Engineer: What is the target?

Analyst: Jumonji domain containing 8 from Neognathae birds, possibly just one domain of it.

Engineer: The target sequence is MEQLNGAVAFGIAGSGSGVPFHWHGPGYSEVIFGRKRWFLYPPDKTPHFHPNETTLAWLHHTYPALPLAERPLECTLRPGEVLYFPDRWWHATLNLDTSVFISTFLG

The starting minibinder is MSEEEEVVELALELILEASDKKEVYFNDDEITVKMTEEELEEFFEENRETPNESFKEFIETVFKAFKRLNEKFKELQ

Co-folded model of the target and the binder:
């Protein structure tokens, strides 16, 4: 996964796609169209996931078996809603619809 | 044409127009173009006068989203 510093990313993604768990510097992301679900962990709480597993596969096969204490923070972004991801927080995404989004990375 | 199909076409057109001097990334079914804040502002100025009204409106929506986030961030610093 590529680290982004001082960058803006504009993107489009299909329903059911997403980016598996990773971390980088802080930033924020906004959905312009569609719905994007985020799963987050703080820096000191490494998620249980398989590196070659898509987020959708993780949601179906790994997530249901997680102990309560190992479940992530979750939210679903809709058009006009913004998520701030703090420095070094783990995150994974799942597009619930075809989604269009813009992200900015602070450093 | 459905709203989804129209948005997809407009987003892909934006990526294609921006890709001339910017890197495009493919990850599974996600396509992104990455640029600096300065490059994004230059892109929007260069496309301010596009004859395609739907594309112009889409670009303005994207630029407004960027401006909104950038202003909110400045207030927090």
């Amino acid at each position: 996964m590529e680290q982004l510093n001082g960058a803006v990313a504009f993107g489009i993604a299909g329903s059911g796609s997403g980016v598996p768990f990773h971390w980088h510097g802080p930033g924020y992301s906004e959905v312009i169209f569609g719905r994007k679900r985020w799963f987050l962990y703080p820096p000191d709480k490494t998620p249980h996931f398989h590196p070659n597993e898509t987020t959708l596969a993780w949601l179906h096969h790994t997530y249901p078996a997680l102990p309560l204490a190992e479940r992530p923070l979750e939210c679903t972004l809709r058009p006009g809603e913004v998520l701030y991801f703090p420095d070094r927080w783990w995150h994974a995404t799942l597009n619930l619809d075809t989604s269009v989004f813009i992200s900015t990375f602070l450093g | 044409m459905s709203e989804e199909e129209e948005v997809v076409e407009l987003a892909l057109e934006l990526i294609l127009e921006a890709s001339d001097k910017k890197e495009v990334y493919f990850n599974d079914d996600e396509i992104t173009v990455k640029m600096t804040e300065e490059e994004l502002e230059e892109f929007f100025e260069e496309n301010r006068e596009t004859p395609n009204e739907s594309f112009k409106e889409f670009i303005e929506t994207v630029f407004k989203a960027f401006k909104r986030l950038n202003e909110k961030f400045k207030e927090l610093q």

Where does it sit?

Analyst: Its second strand pairs with the target strand spanning V8 to I12, and its first and third helices cover the adjoining sheet. Nothing here has been made or assayed; all structures and binding effects are predictions.

Engineer: Should L14G+L69P be considered a gain-of-binding variant?

Analyst: No, predicted binding falls. In the first helix, glycine nearly loses target F10. In the third, proline keeps target Y28 and V82 but loses E30. Both residues tend to destabilize helices, which may add to the cost.

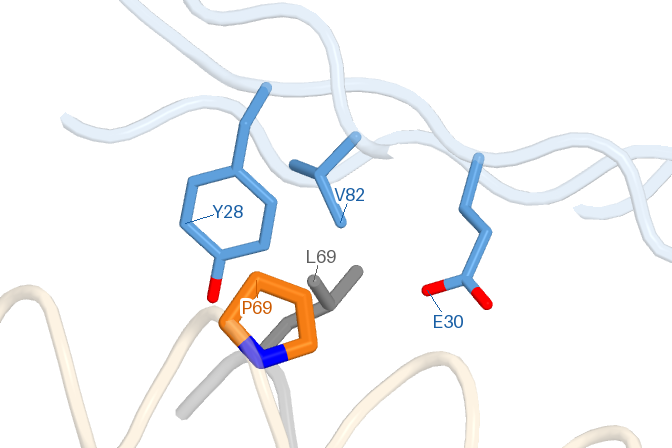
L69P beside target Y28, E30 and V82, with the old side chain gray, the new orange and the target blue. Each close-up shows one of several predicted models, with close polar atoms joined by dashes; the text counts only contacts that most of the models share.

Engineer: Would E38D+K72L leave binding unaffected?

Analyst: No, predicted binding rises, making this the baseline. Position 38, in the second helix, makes no lasting contact either way. Nor does the third helix's K72, but leucine packs against target Y28 and V82, with a backbone hydrogen bond to Y28. That hydrophobic fit is the likelier contributor.

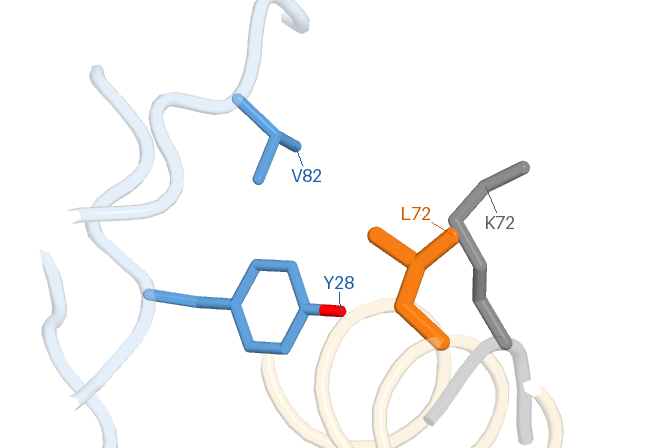
K72L with target Y28 and V82.

Engineer: Does M35V+A65K strengthen or weaken the complex?

Analyst: It weakens the modelled complex greatly. Strand position 35 keeps its backbone bond to target V8. In the third helix, lysine retains alanine's contact with target I32 and adds a salt bridge to target E30. However, binder L69 loses target I102 and S103, perhaps through crowding.

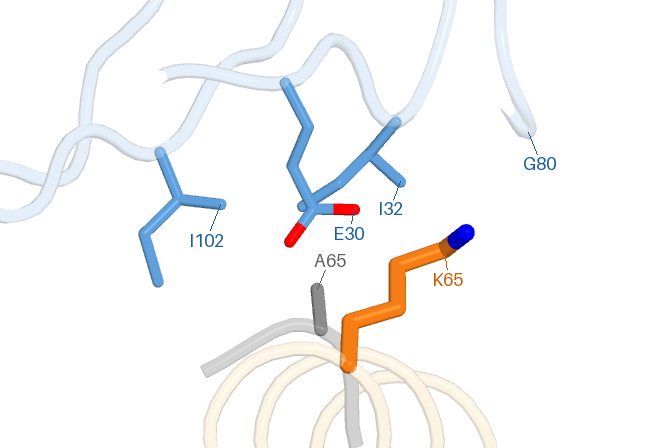
A65K with target E30, I32, G80 and I102.

Engineer: Is complex formation favoured by V33Y+V62L?

Analyst: It is strongly disfavoured in the prediction. Tyrosine keeps the strand's backbone bond to target F10 but loses valine's packing there. Leucine, in the third helix, still touches target F10 and I32. Binder A11 and T32 also lose F10, suggesting little room for added bulk.

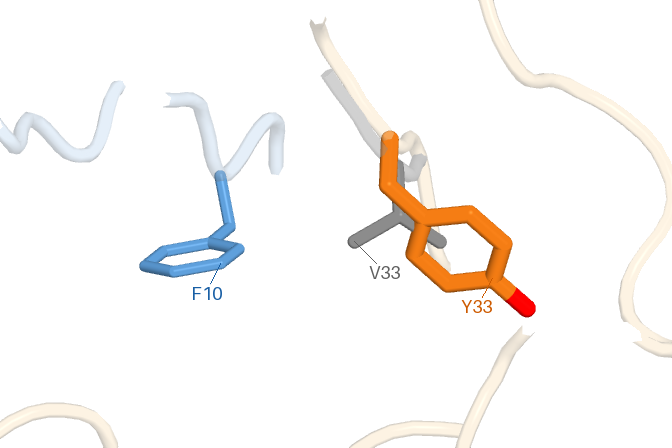
V33Y with target F10.

Engineer: Is D28N+D29G a gain-of-binding variant?

Analyst: No, predicted binding drops sharply. In the baseline's loop, D28 touches target S17 and D29 shares a backbone bond with target G14. The variant cannot be placed reliably, so its contacts offer no explanation.

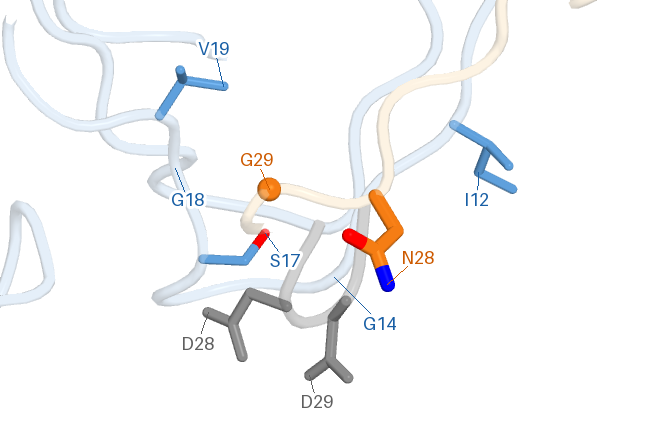
D28N+D29G laid onto the earlier pose, with target I12, G14, S17, G18 and V19.

Engineer: Would D29F+A65S+R68Q leave binding unaffected?

Analyst: No, it is expected to drop. Phenylalanine trades the loop's bond to target G14 for one to S17 and packs against G18, V19 and P20. Serine swaps target I32 for a hydrogen bond to target E30, while glutamine loses arginine's salt bridge to that glutamate. The gains apparently fail to cover the losses.

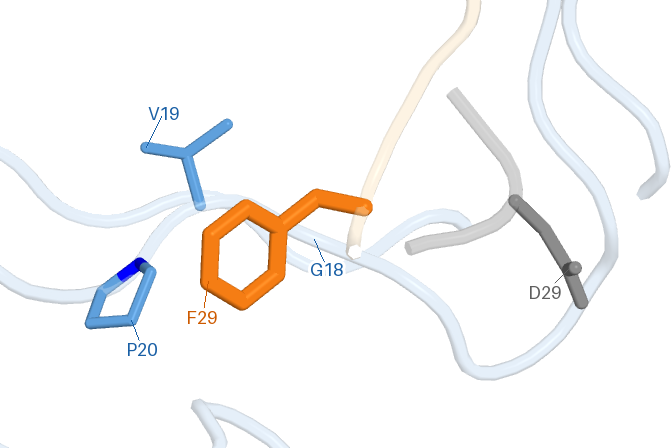
D29F with target G18, V19 and P20, the old binder laid onto the new pose.

Engineer: Does V7F+E37I+F58W strengthen or weaken the complex?

Analyst: It is predicted to weaken it considerably. Isoleucine, in the second helix, adds target V8 to its G6 contact. But phenylalanine only grazes target F33, where valine packs, and tryptophan shifts from target F10 to V100. Binder E3 loses F33 and E4 loses T98, so the larger rings may displace the first helix.

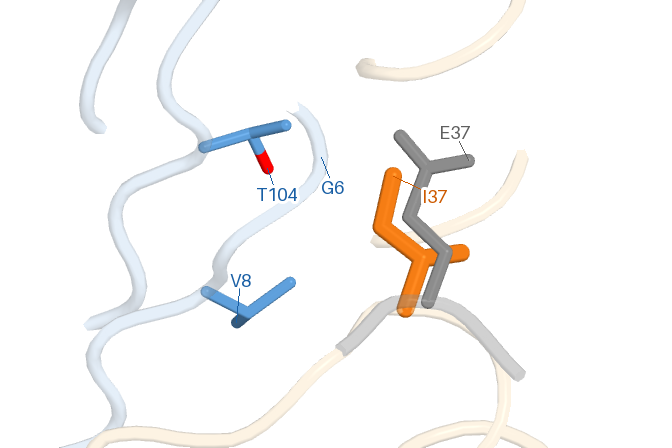
E37I with target G6, V8 and T104.

Engineer: Is complex formation favoured by E4M+D28E+T32D?

Analyst: It is heavily disfavoured in the model. Methionine keeps the packing but loses glutamate's hydrogen bond to target T98. E28 merely brushes the target loop around S17. On the strand, aspartate gives up most of threonine's contact with target F10, G11 and F101; a short carboxylate probably suits those rings poorly.

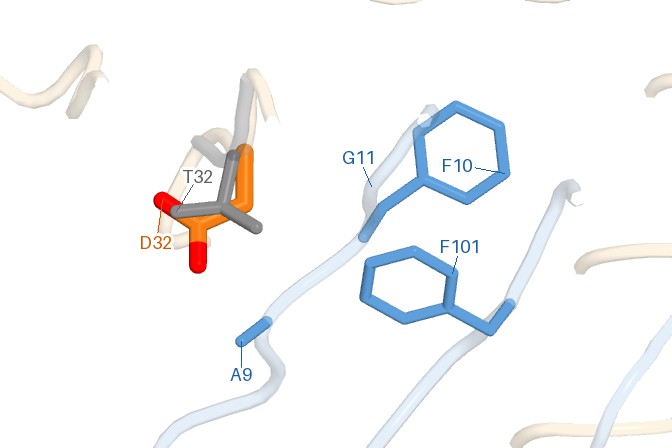
T32D with target A9, F10, G11 and F101.

Engineer: Does V8W+L72W count as a gain of binding?

Analyst: No, the predicted loss is large. In the first helix, W8 reaches beyond target I12 to A13 and T98, but binder A11 loses I12. W72 loses leucine's hold on target Y28 and V82, perhaps being too large to fit.

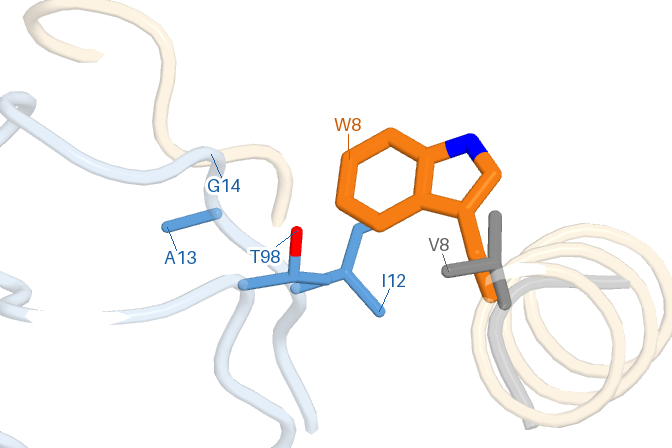
V8W with target I12, A13, G14 and T98.

Engineer: Would D28G+I31L leave binding unaffected?

Analyst: No, computed binding improves, and both mutations join the baseline. Leucine keeps the strand's backbone bond to target I12 and adds packing there. Glycine leaves target S17 and skims G18, while binder N27 and E30 gain target V19. A more pliable loop may help, though neither mutation is isolated.

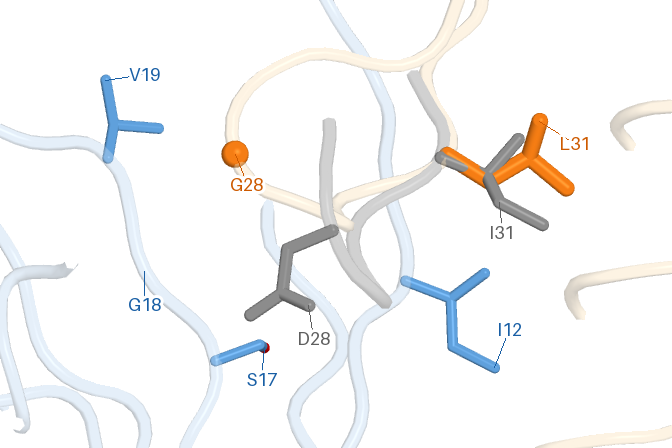
D28G+I31L with target I12, S17, G18 and V19.

Engineer: Does L12E+V33R strengthen or weaken the complex?

Analyst: It weakens the predicted complex markedly. Glutamate, in the first helix, touches target I12 more than leucine does, but binder V8 loses it. Arginine, like tyrosine earlier, keeps the backbone bond to target F10 without valine's packing, suggesting position 33 needs a compact hydrophobe.

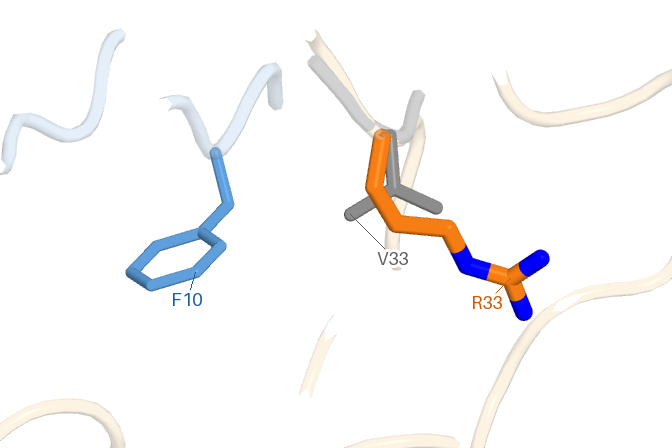
V33R with target F10.

Engineer: Is complex formation favoured by L31K+F73W?

Analyst: The prediction strongly disfavours it. Baseline L31 packs against target I12, and F73, in the third helix, against target G6 and T104 through L106. Added charge or bulk could disturb these fits, but the variant has no trustworthy placement to show it.

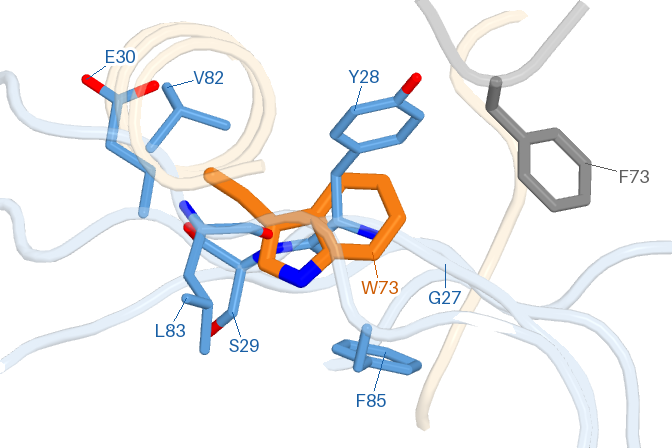
F73W laid onto the earlier pose, with target residues including Y28, E30 and V82.

Engineer: Should A65M+F73Y be considered a gain-of-binding variant?

Analyst: No, it loses predicted binding. Tyrosine keeps only target L106 of phenylalanine's partners. Methionine adds target E30, but binder L69 loses target I102 and S103, and L72 loses Y28. That L69 loss also accompanies lysine and serine at 65, hinting that alanine seats this helix best.

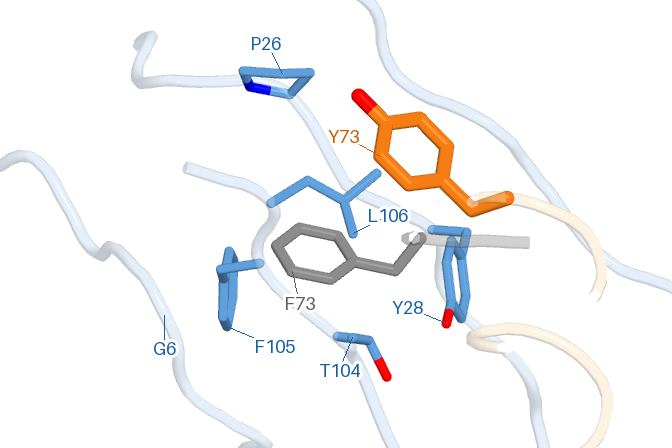
F73Y with target G6, P26, Y28, T104, F105 and L106.

Engineer: Would A11F+F66V leave binding unaffected?

Analyst: No, predicted binding falls steeply. F11 adds target G11 to alanine's F10, I12 and V100, but its neighbours L14 and I15 lose F10, as though the ring props up the first helix. In the third helix, valine trades phenylalanine's contact with target V8 for I102.

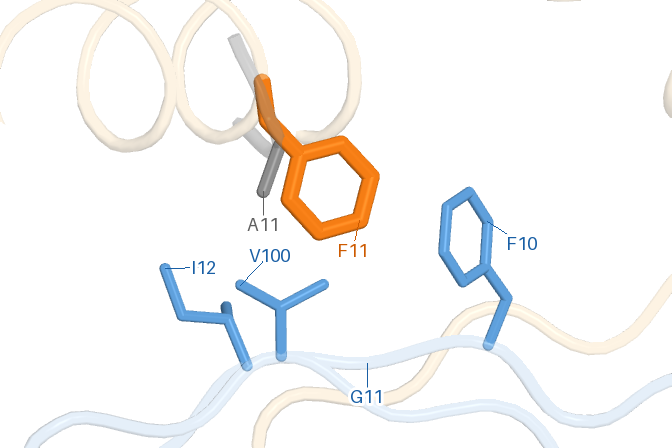
A11F with target F10, G11, I12 and V100.

Engineer: Does E30Y+L69R strengthen or weaken the complex?

Analyst: It weakens the modelled complex substantially. On the strand, tyrosine reaches target S17 and G18 but forfeits the salt bridge to target K36. Leucine spans target Y28 through E30, V82 and I102 through T104; arginine retains just Y28 and T104, probably fitting that largely uncharged patch poorly.

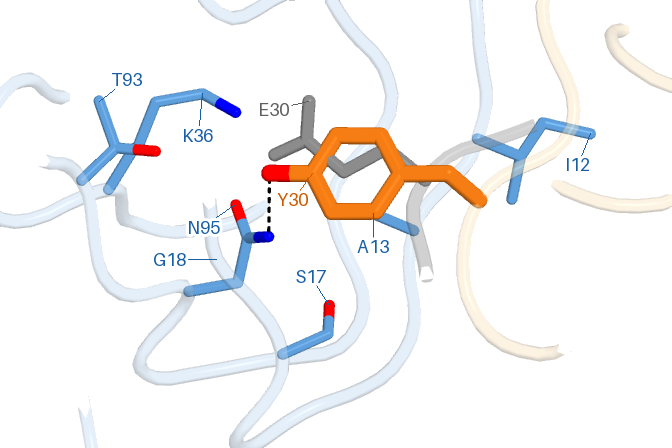
E30Y with target residues including A13, S17, G18, K36 and N95.

Engineer: Is complex formation favoured by A11G+E37Q+Q77T?

Analyst: It is predicted to be disfavoured. Glycine loses target V100 and hardly reaches F10 or I12. Position 37 stays marginal, and the terminal threonine loses target L4. Together with the phenylalanine round, this suggests alanine is well sized for position 11.

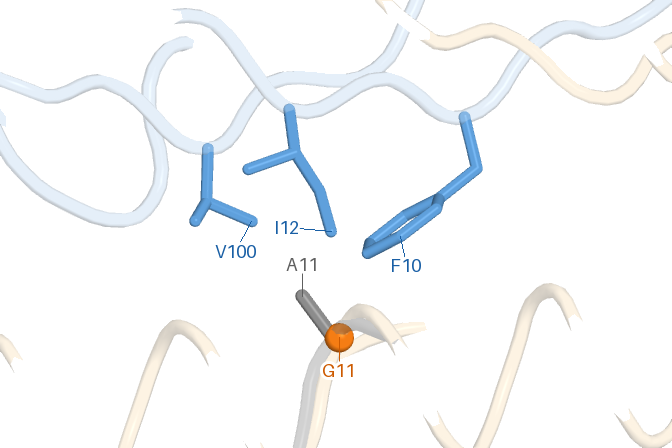
A11G with target F10, I12 and V100.

Engineer: Is D29G+T32K+L40F a gain-of-binding variant?

Analyst: Yes, it gains predicted binding and becomes the baseline. Lysine packs against target F10, G11 and F101, where threonine's contact is by now faint; its long aliphatic stem may suit the rings. In the second helix, phenylalanine turns light contact with target V8 and I102 into packing. G29 loosens contact with target S17. Its earlier appearance beside N28 fares badly, so context seems to matter.

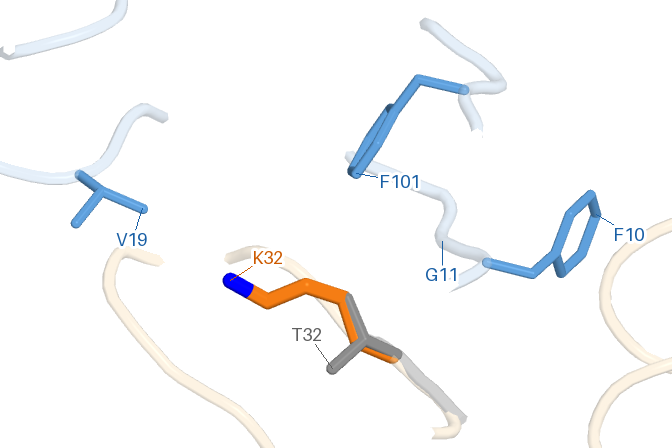
T32K with target F10, G11, V19 and F101.

Engineer: Would L14R+F66M leave binding unaffected?

Analyst: No, a large drop is predicted. Arginine loses leucine's contact with target F10, and methionine, like valine before it, moves from target V8 to I102. Binder E3 and E4 also lose their respective holds on target F33 and T98, suggesting a loosened first helix.

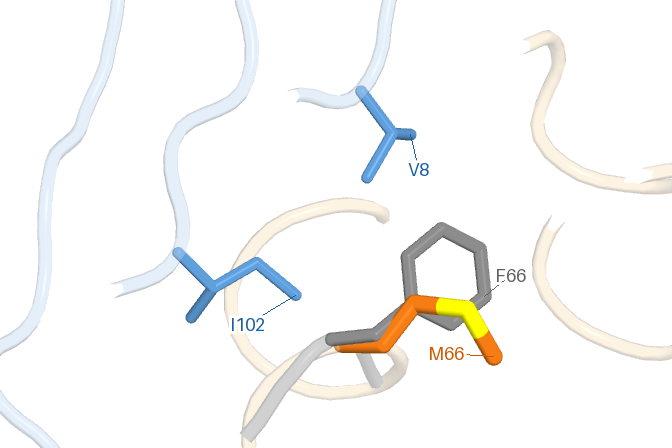
F66M with target V8 and I102.

Engineer: Does L14E+E37Y+L69V strengthen or weaken the complex?

Analyst: It weakens the computed complex severely, and the binder shifts. Tyrosine packs against target G6 through V8 and T104, and hydrogen-bonds to the F105 backbone. But glutamate loses target F10, and the shorter valine keeps only target Y28 and V82. Losing both leucines plausibly outweighs the new contacts.

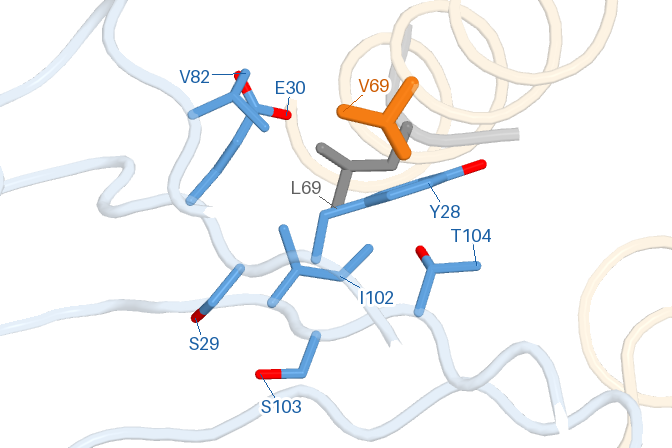
L69V with target Y28, S29, E30, V82, I102, S103 and T104.

Engineer: Which design is best overall?

Analyst: The one carrying D28G+D29G+I31L+T32K+E38D+L40F+K72L. It is predicted to bind far better than the start, with a confidently modelled interface.

Its sequence is MSEEEEVVELALELILEASDKKEVYFNGGELKVKMTEDEFEEFFEENRETPNESFKEFIETVFKAFKRLNELFKELQ

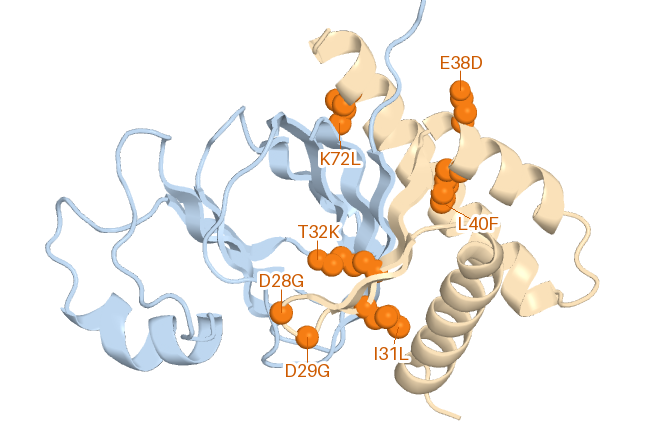
The final complex, with the target pale blue, the binder pale orange and changed side chains as orange spheres.

Engineer: What does this target want from a binder?

Analyst: The predictions favour backbone pairing of binder positions 31, 33 and 35 with target I12, F10 and V8. Around target F10, they favour closely sized hydrophobes: binder A11, L14, V33, F58 and V62. Binder F40 and F66 cover target V8, while L69, L72 and F73, with a small A65 nearby, cover the patch around target Y28 and I102 through L106.

The favoured polar links are binder E4 to target T98, binder E30 to target K36, and binder R68 to target E30. Glycines at 28 and 29, leucine at 31 and lysine at 32 also feature in the best design.

Since mutations come in groups, individual roles remain inferences. The predictions argue against larger side chains at 11, 33, 65, 72 and 73, glycine or proline at helical contacts, and charge at 14, 33 or 69. New contacts seldom appear to repay the loss of existing packing.